Biochemist: A phenylalanine at the end of a strand, right before a glycine, marks this site on a ThiS family protein from Thalassoglobus. The binder is an antibody Fv.

The target sequence is MPQIKVEFFGVPRLKAKVPFTHVEAGNVTEMLNALVREVPEFTQACVDEGQLSSECLLSINGVQFTRDVSTPLREGDEVLILSADVGG

The starting Fv is VH: DVQLVESGGGLVQPGGSLRLSCTVSGISISDYSMTWVRQAPGKGLEYIGYISSIDRTNYADSVKGRFTISKDTSKNTVYLQMNSLRAEDTAVYYCARKDYDSLGLDLWGQGTLVTVSS VL: DIQMTQSPSTLSASVGDRVTITCQSSQNIYSGSLLSWYQQKPGKAPKLLIYWASRLQSGVPSRFSGSGSGTEFTLTISSLQPDDFATYYCAGLDAGMRSTFGQGTKLEIK

Predicted complex (target, then binder):
């Protein structure tokens, strides 16, 4: 299983109560499931049935913002989870 | 209460090197992304690079390969190592904290002047 | 990379005027790249005014407001005060957390 670095900003950071964590996951869905154990208050607030809240965004390796939970992940990938501006 | 203080600026010849320091008090640099921004005399702001809480670095294309950002958490200090300096690197260099909530640069130092001249 | 273009480059106005400064990005910001506004006075470091396009930073007077989405953003000062004569910069934040500043708008007393 790939080890993934996850860094939190905005509301995700406030809920996670840590700057970052590490999880093993092969895609974003598996990453969100693994975060239930590591940062339960984040997942309670920001994840519903394997889906990321519309108020959150992901950035994978700094390439582009996404919400696609099927996105594959590889060893050493860096995922940023941050607040989205839903009004914009 | 929170202060960022840049130092290490001065006059240097083209091709030379300088190391700038940003000493931080009142917050831990381990918790934030720390950013360098420069401003040439009479010009606008130019992003230089950052070092994140997980030690990820990023650099503007104009300095990539010549500048390196590092930190010493025991001294709560961020460094900008500048090599192969050019006349166009002449600027006031600021360090700034990226707030993890707003993602804005909400705390800035006073800047330190670097002059690259023969 | 995102390019940020501000207009006008220079703006002359009187105390009490309503002024608007525009920032245009080469890419859609609302897809996750964030926009901020900064004020800078000569010889001083920049000061954050607005983040997330429209949210007011703590301690900033309510006469400042931001709006916009997508590729076009505005900073408005509803009733210009003497303390507001300065240079203003927008900055966009991309998915790599890299900042890109606009060229700046110098707001001068008429």

Structural biologist: That is Phe9, and VH Leu103 and VL Met97 rest against it. Numbering runs sequentially along each chain, and residues without a VH or VL label belong to the target. Every structure and outcome here is computed, with nothing measured in a lab.

Biochemist: Tell me what VL Gly32→Arg and Ser33→Ala in CDR-L1, plus VL Trp52→Ile in CDR-L2, do to affinity.

Structural biologist: They lower predicted affinity sharply. VL Trp52 lies against Ser83, whereas isoleucine makes no lasting contact. The arginine only grazes Asp85, the alanine only grazes Ser83, and the pose shifts. Losing the broad indole may matter, but the three mutations can't be separated here.

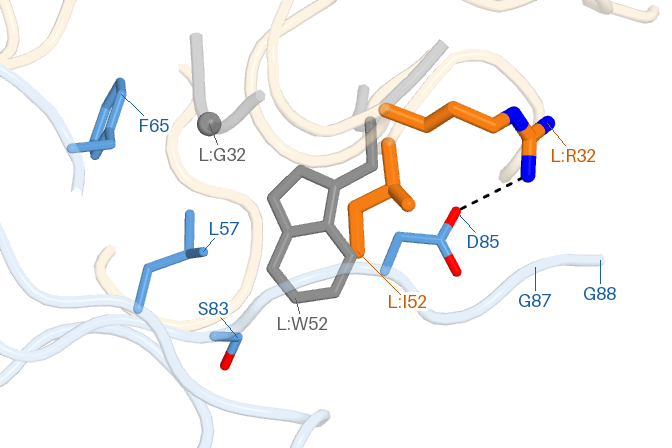
VL Trp52→Ile and Gly32→Arg near Ser83 and Asp85, with old side chains gray, new ones orange and target residues blue. The close-ups each come from a single predicted structure, whose polar contacts are dashed; the discussion ignores those that don't recur across predictions.

Biochemist: Would VL Gly32→Arg alone tighten or loosen the grip?

Structural biologist: Tighten it, by prediction, and this mutant becomes the incumbent. Glycine has no steady contact, while arginine reaches Asp85 in a target loop and forms a salt bridge. VL Ser31 and VL Ser33 also gain hydrogen bonds to the backbones of Asp85 and Ser83, respectively. So the previous loss probably comes from the arginine's companions.

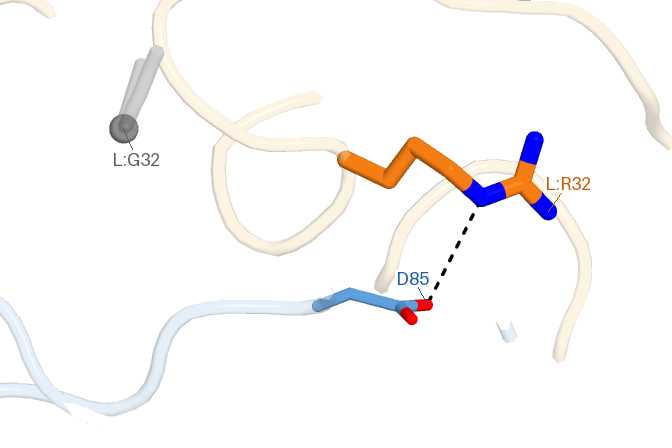
VL Gly32→Arg beside Asp85, with the old binder laid onto the new pose.

Biochemist: How would you describe the impact of VH Ser53→Gly, in CDR-H2, with VL Leu34→Asp, in CDR-L1?

Structural biologist: Strongly negative, most likely. VH Ser53 hydrogen-bonds to Glu7, and glycine gives that up. VL Leu34 packs against Phe65, which aspartate hardly reaches, and a carboxylate is a poor partner for that greasy ring. Either change could be responsible.

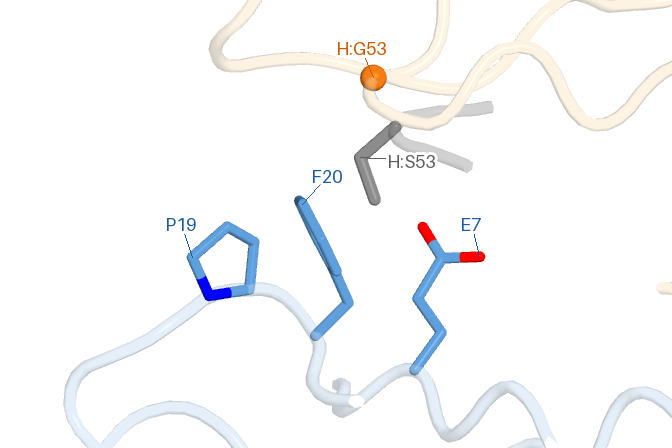
VH Ser53→Gly near Glu7, Pro19 and Phe20.

Biochemist: Determine whether binding rises after VH Ser52→Ala, Ser53→Lys and Asp101→Arg.

Structural biologist: No, predicted binding falls steeply. In the incumbent, VH Ser53 bonds to Glu7, VH Ser52 brushes it, and VH Asp101 in CDR-H3 brushes Gly10 and Leu14. The mutant can't be placed reliably, so its contacts are unknown. Lysine might seem a match for Glu7, but perhaps a small hydroxyl fits there better.

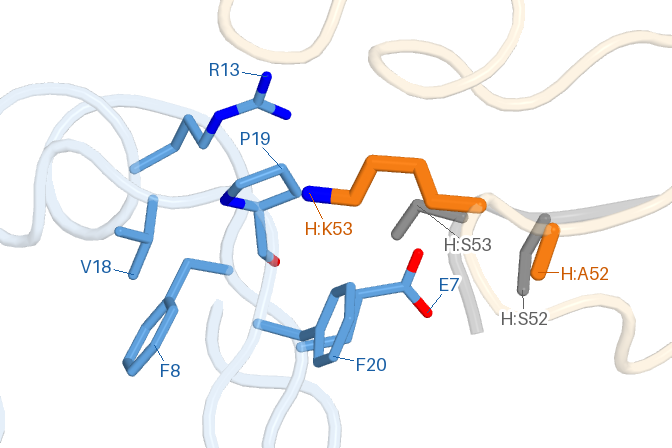
VH Ser53→Lys and Ser52→Ala near Glu7 and Phe20, with the mutant laid onto the earlier design's pose.

Biochemist: Assess whether VH Ile54→Met, in CDR-H2, with VH Lys98→Gln, in CDR-H3, damages binding.

Structural biologist: It doesn't; modelled binding improves, and both mutations carry forward. Methionine covers the same strand residues as isoleucine: Lys5, Glu7, Phe20 and Glu78. Glutamine, like lysine, only skims Phe9. Elsewhere VH Ser52 gains a hydrogen bond to Glu7 as VH Ser53 loses its backbone bond there. The contacts don't explain the gain or say which mutation earns it.

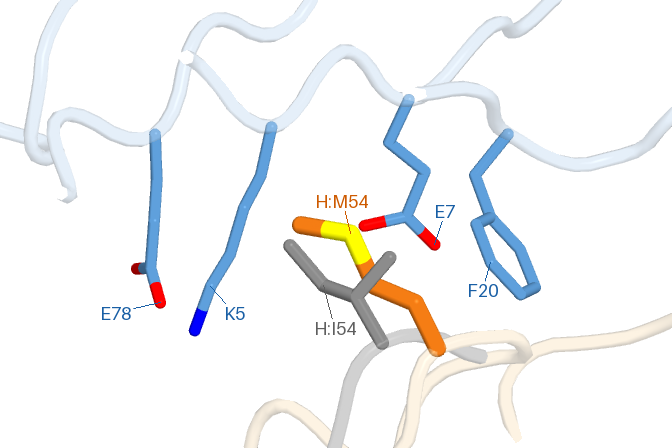
VH Ile54→Met against Lys5, Glu7, Phe20 and Glu78.

Biochemist: Tell me what VH Asp31→Tyr, VH Ser52→Asp and VL Ser31→Thr do to affinity.

Structural biologist: They lower it greatly in the prediction, leaving no trustworthy pose. All three original residues make hydrogen bonds: VH Asp31 in CDR-H1 through its backbone to Arg13, VH Ser52 to Glu7, and VL Ser31 to the Asp85 backbone. Aspartate beside Glu7 could repel it, though that is only one candidate.

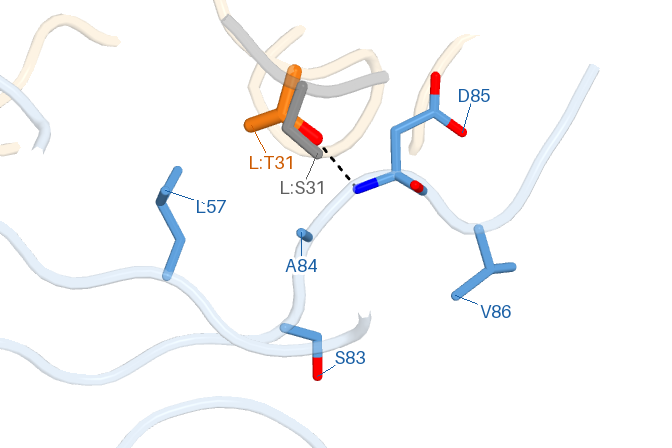
VL Ser31→Thr near Ala84 and Asp85.

Biochemist: Would VH Tyr100→Lys with VL Ser31→Val tighten or loosen the grip?

Structural biologist: Loosen it considerably, the prediction says, again without a dependable pose. VH Tyr100, in CDR-H3, leans on the helical Arg13 and pairs backbone to backbone with Gly10. Lysine would bring a positive charge next to that arginine, while valine lacks the hydroxyl VL Ser31 offers to Asp85. Both are plausible costs.

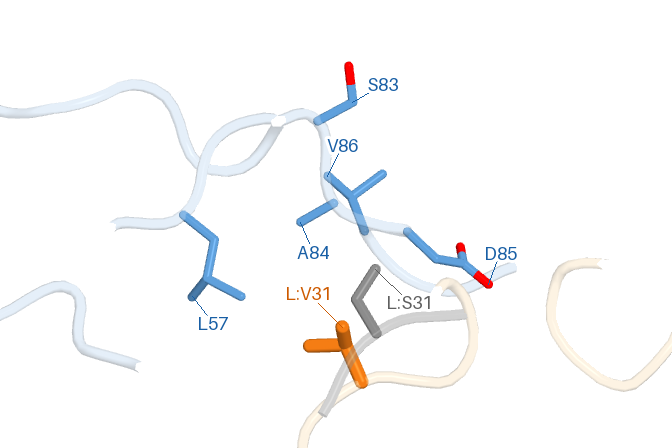
VL Ser31→Val near Ala84 and Asp85.

Biochemist: How would you describe the impact of VL Asp94→Tyr, in CDR-L3?

Structural biologist: Very negative, most likely. Aspartate just brushes Phe65, and tyrosine manages only glancing contact with Val63 and Phe65. Neighbouring VL Ala95 gains packing on Val63 but loses its backbone hydrogen bond to Ser59, and contacts shift in VH too. I infer that the bulky ring disturbs how the loop sits.

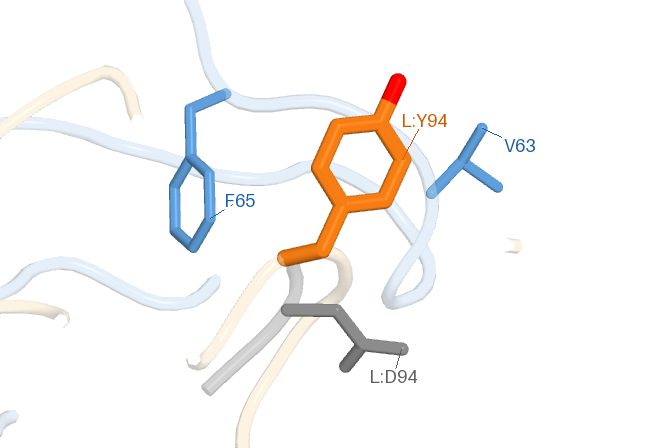
VL Asp94→Tyr near Val63 and Phe65.

Biochemist: Determine whether binding rises after VH Tyr100→Leu with VL Met97→Phe, in CDR-L3.

Structural biologist: No, computed binding drops a long way. Leucine keeps the Gly10 backbone bond and the packing on Arg13. Phenylalanine keeps methionine's contact with Phe9 and adds Leu80 and Leu82, so the contacts don't account for the loss. Perhaps Arg13 prefers an aromatic face, or the rigid phenylalanine fits less well than methionine.

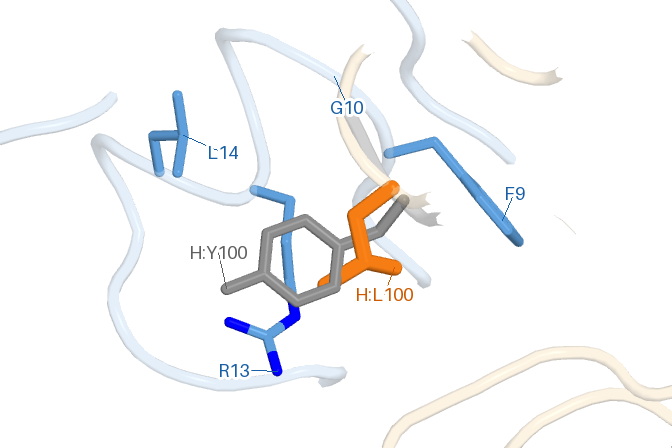
VH Tyr100→Leu near Phe9, Gly10 and Arg13.

Biochemist: Assess whether VH Ser52→Asn, VH Met54→Val and VL Tyr30→Gly damage binding.

Structural biologist: They do; predicted binding suffers badly, and no credible pose emerges. The mutations replace a serine bonded to Glu7, shorten the side chain lying over Lys5 and Phe20, and remove a CDR-L1 ring that covers Leu57 and Phe65. Uncovering that hydrophobic patch looks costly, but this mutant can't isolate it.

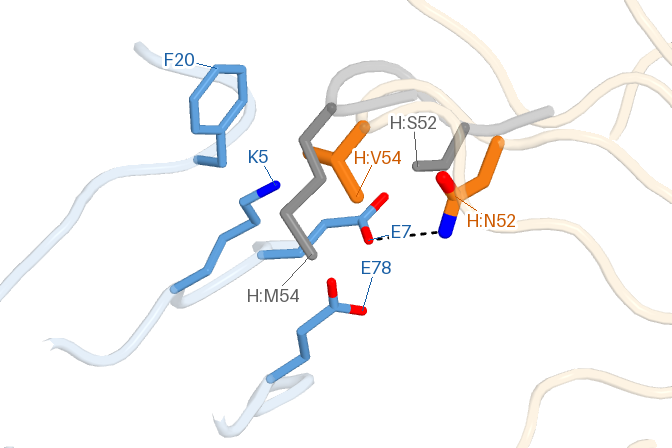
VH Met54→Val and Ser52→Asn near Lys5, Glu7, Phe20 and Glu78.

Biochemist: Tell me what VH Ser33→Trp, VH Leu103→Tyr and VL Ser99→Thr do to affinity.

Structural biologist: They raise predicted affinity, and all three join the incumbent. In CDR-H1, serine scarcely reaches Glu7 and Phe9, whereas tryptophan packs against both and hydrogen-bonds to Glu7, as VH Ser52 loses its own bond. In CDR-H3, leucine packs only on Phe9; tyrosine extends to Gly10, Leu82 and Ser83 and bonds to the Ser83 backbone. VL position 99 makes no lasting contact either way. Rings that also carry a hydrogen-bond donor seem to suit this mixed surface, though the credit can't be divided.

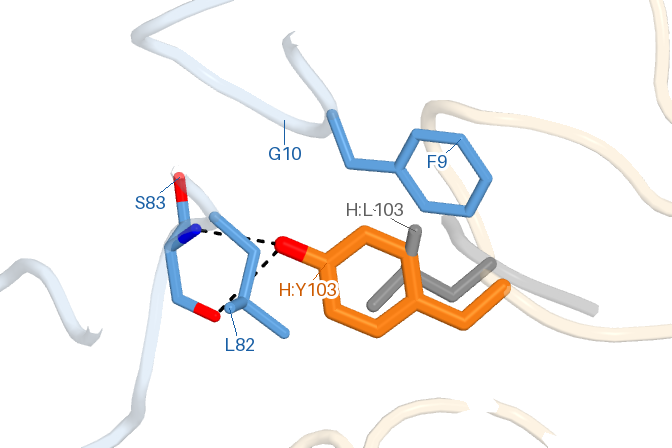
VH Leu103→Tyr among Phe9, Gly10, Leu82 and Ser83.

Biochemist: Would VH Trp33→Ser, Met54→Ile and Tyr103→Leu tighten or loosen the grip?

Structural biologist: Loosen it markedly, by prediction. Serine gives up tryptophan's packing and its bond to Glu7, and leucine retreats to Phe9 alone. Isoleucine touches the same residues as methionine, which points toward the lost rings as the likelier cause.

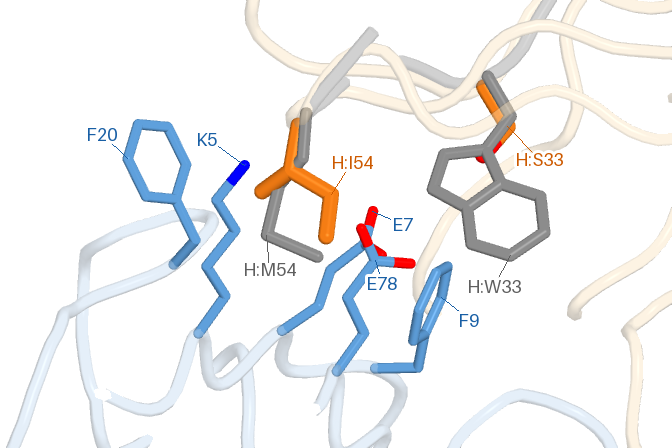
VH Met54→Ile and Trp33→Ser near Glu7, Phe9 and Phe20.

Biochemist: How would you describe the impact of VH Met54→Ile, VH Tyr103→Leu and VL Arg32→Gly?

Structural biologist: Heavily negative, most likely, even with VH Trp33 in place. Isoleucine no longer reaches Glu78, leucine loses the Ser83 bond, and glycine forfeits both the Asp85 salt bridge and packing on Gly88. VL Ser33 lets go of Ser83 as well. VL Arg55 picks up a salt bridge to Asp85, apparently without making up for these losses.

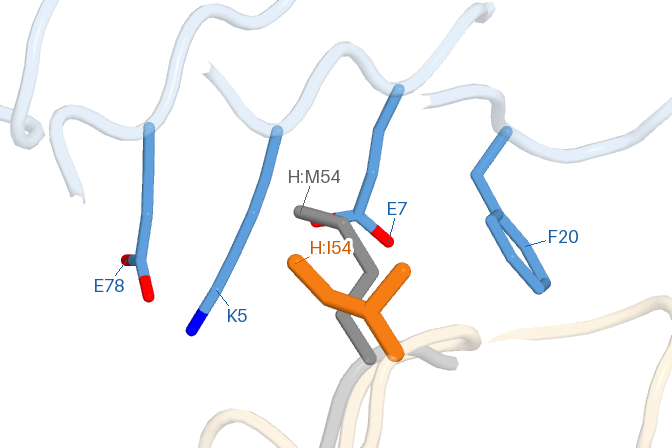
VH Met54→Ile near Lys5, Glu7, Phe20 and Glu78.

Biochemist: Determine whether binding rises after VH Tyr100→Glu.

Structural biologist: No, it is predicted to fall. Glutamate forms a salt bridge with Arg13, still packs there and on Phe9, and bonds to the Gly10 backbone. But tyrosine's backbone-to-backbone pairing goes, and VH Trp33 and VH Ser53 lose their bonds to Glu7, though VH Ser52 regains one. An exposed charge pair may be worth less than a ring lying against the arginine.

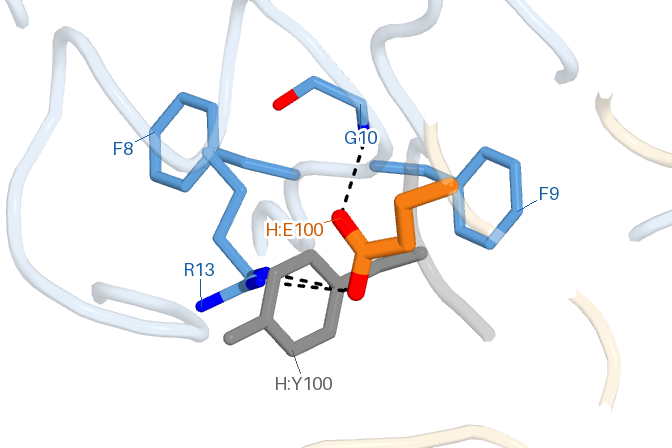
VH Tyr100→Glu near Phe9, Gly10 and Arg13.

Biochemist: Assess whether VH Met54→Val by itself damages binding.

Structural biologist: It doesn't; modelled binding is stable, and the incumbent stays. Valine loses Glu78 but still covers Lys5, Glu7 and Phe20, and adds a backbone hydrogen bond to Glu7. Methionine's length seems dispensable here, which suggests that valine's earlier companions, VH Asn52 and VL Gly30, did the harm in that mutant.

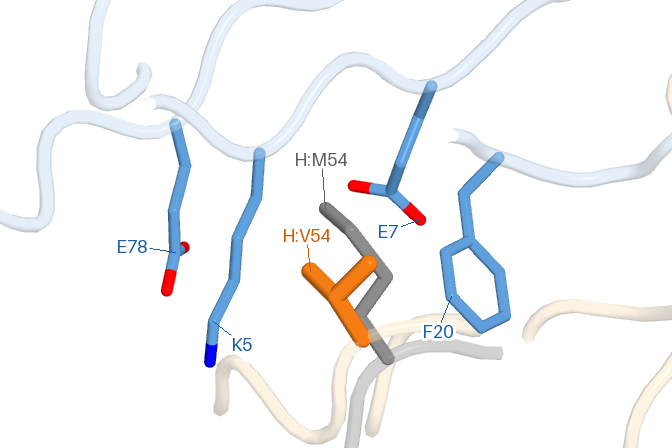
VH Met54→Val near Lys5, Glu7, Phe20 and Glu78.

Biochemist: Tell me what VH Asp101→Gly does to affinity.

Structural biologist: It leaves predicted affinity about unchanged, so it isn't adopted. Aspartate only brushes Gly10, and glycine has no steady contact. VL Trp52 slips off Ala84 at no evident cost. This aspartate probably contributes little.

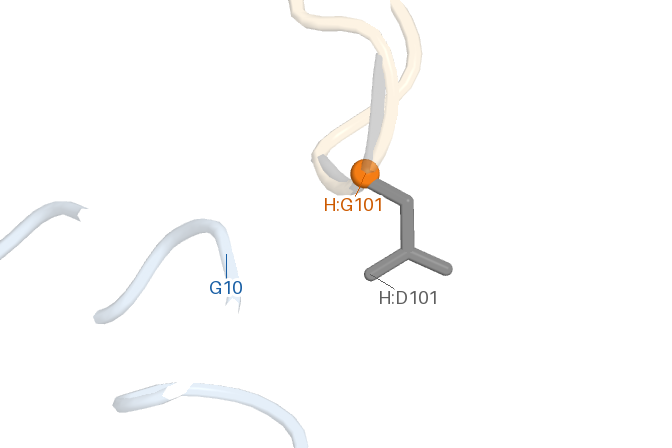
VH Asp101→Gly near Gly10.

Biochemist: Which design comes out best overall?

Structural biologist: The one carrying VH Ser33→Trp, Ile54→Met, Lys98→Gln and Leu103→Tyr, with VL Gly32→Arg and Ser99→Thr. It is predicted to bind far better than the starting Fv, and its interface is modelled with confidence.

Its sequence is VH: DVQLVESGGGLVQPGGSLRLSCTVSGISISDYWMTWVRQAPGKGLEYIGYISSMDRTNYADSVKGRFTISKDTSKNTVYLQMNSLRAEDTAVYYCARQDYDSYGLDLWGQGTLVTVSS VL: DIQMTQSPSTLSASVGDRVTITCQSSQNIYSRSLLSWYQQKPGKAPKLLIYWASRLQSGVPSRFSGSGSGTEFTLTISSLQPDDFATYYCAGLDAGMRTTFGQGTKLEIK

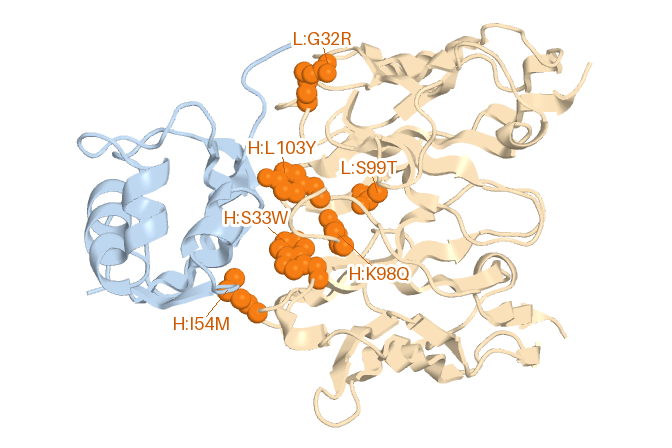
The whole final complex, with the target pale blue, the binder pale orange and side chains that differ from the start as orange spheres.

Biochemist: So what does this target want from a binder?

Structural biologist: The predictions favor aromatic side chains around Phe9: VH Trp33 donating a hydrogen bond to Glu7, VH Tyr103 reaching the Ser83 backbone, and VH Tyr100 lying against Arg13. They also favor arginine at VL 32 for Asp85, the one gain traced to a single mutation. VH 54 accepts methionine or valine over Phe20, and VH 101 can do without its side chain.

On weaker evidence from combined mutations, they favor keeping small hydroxyls at VH 52 and 53 beside Glu7, and at VL 31 and 33 along the target backbone. The same goes for hydrophobic cover from VL Tyr30 and VL Leu34 on Phe65, VL Trp52 on Ser83, and VL Met97 on Phe9. They argue against tyrosine at VL 94, against trading the VH 100 ring for a charge, and against stripping the rings that cover Phe9.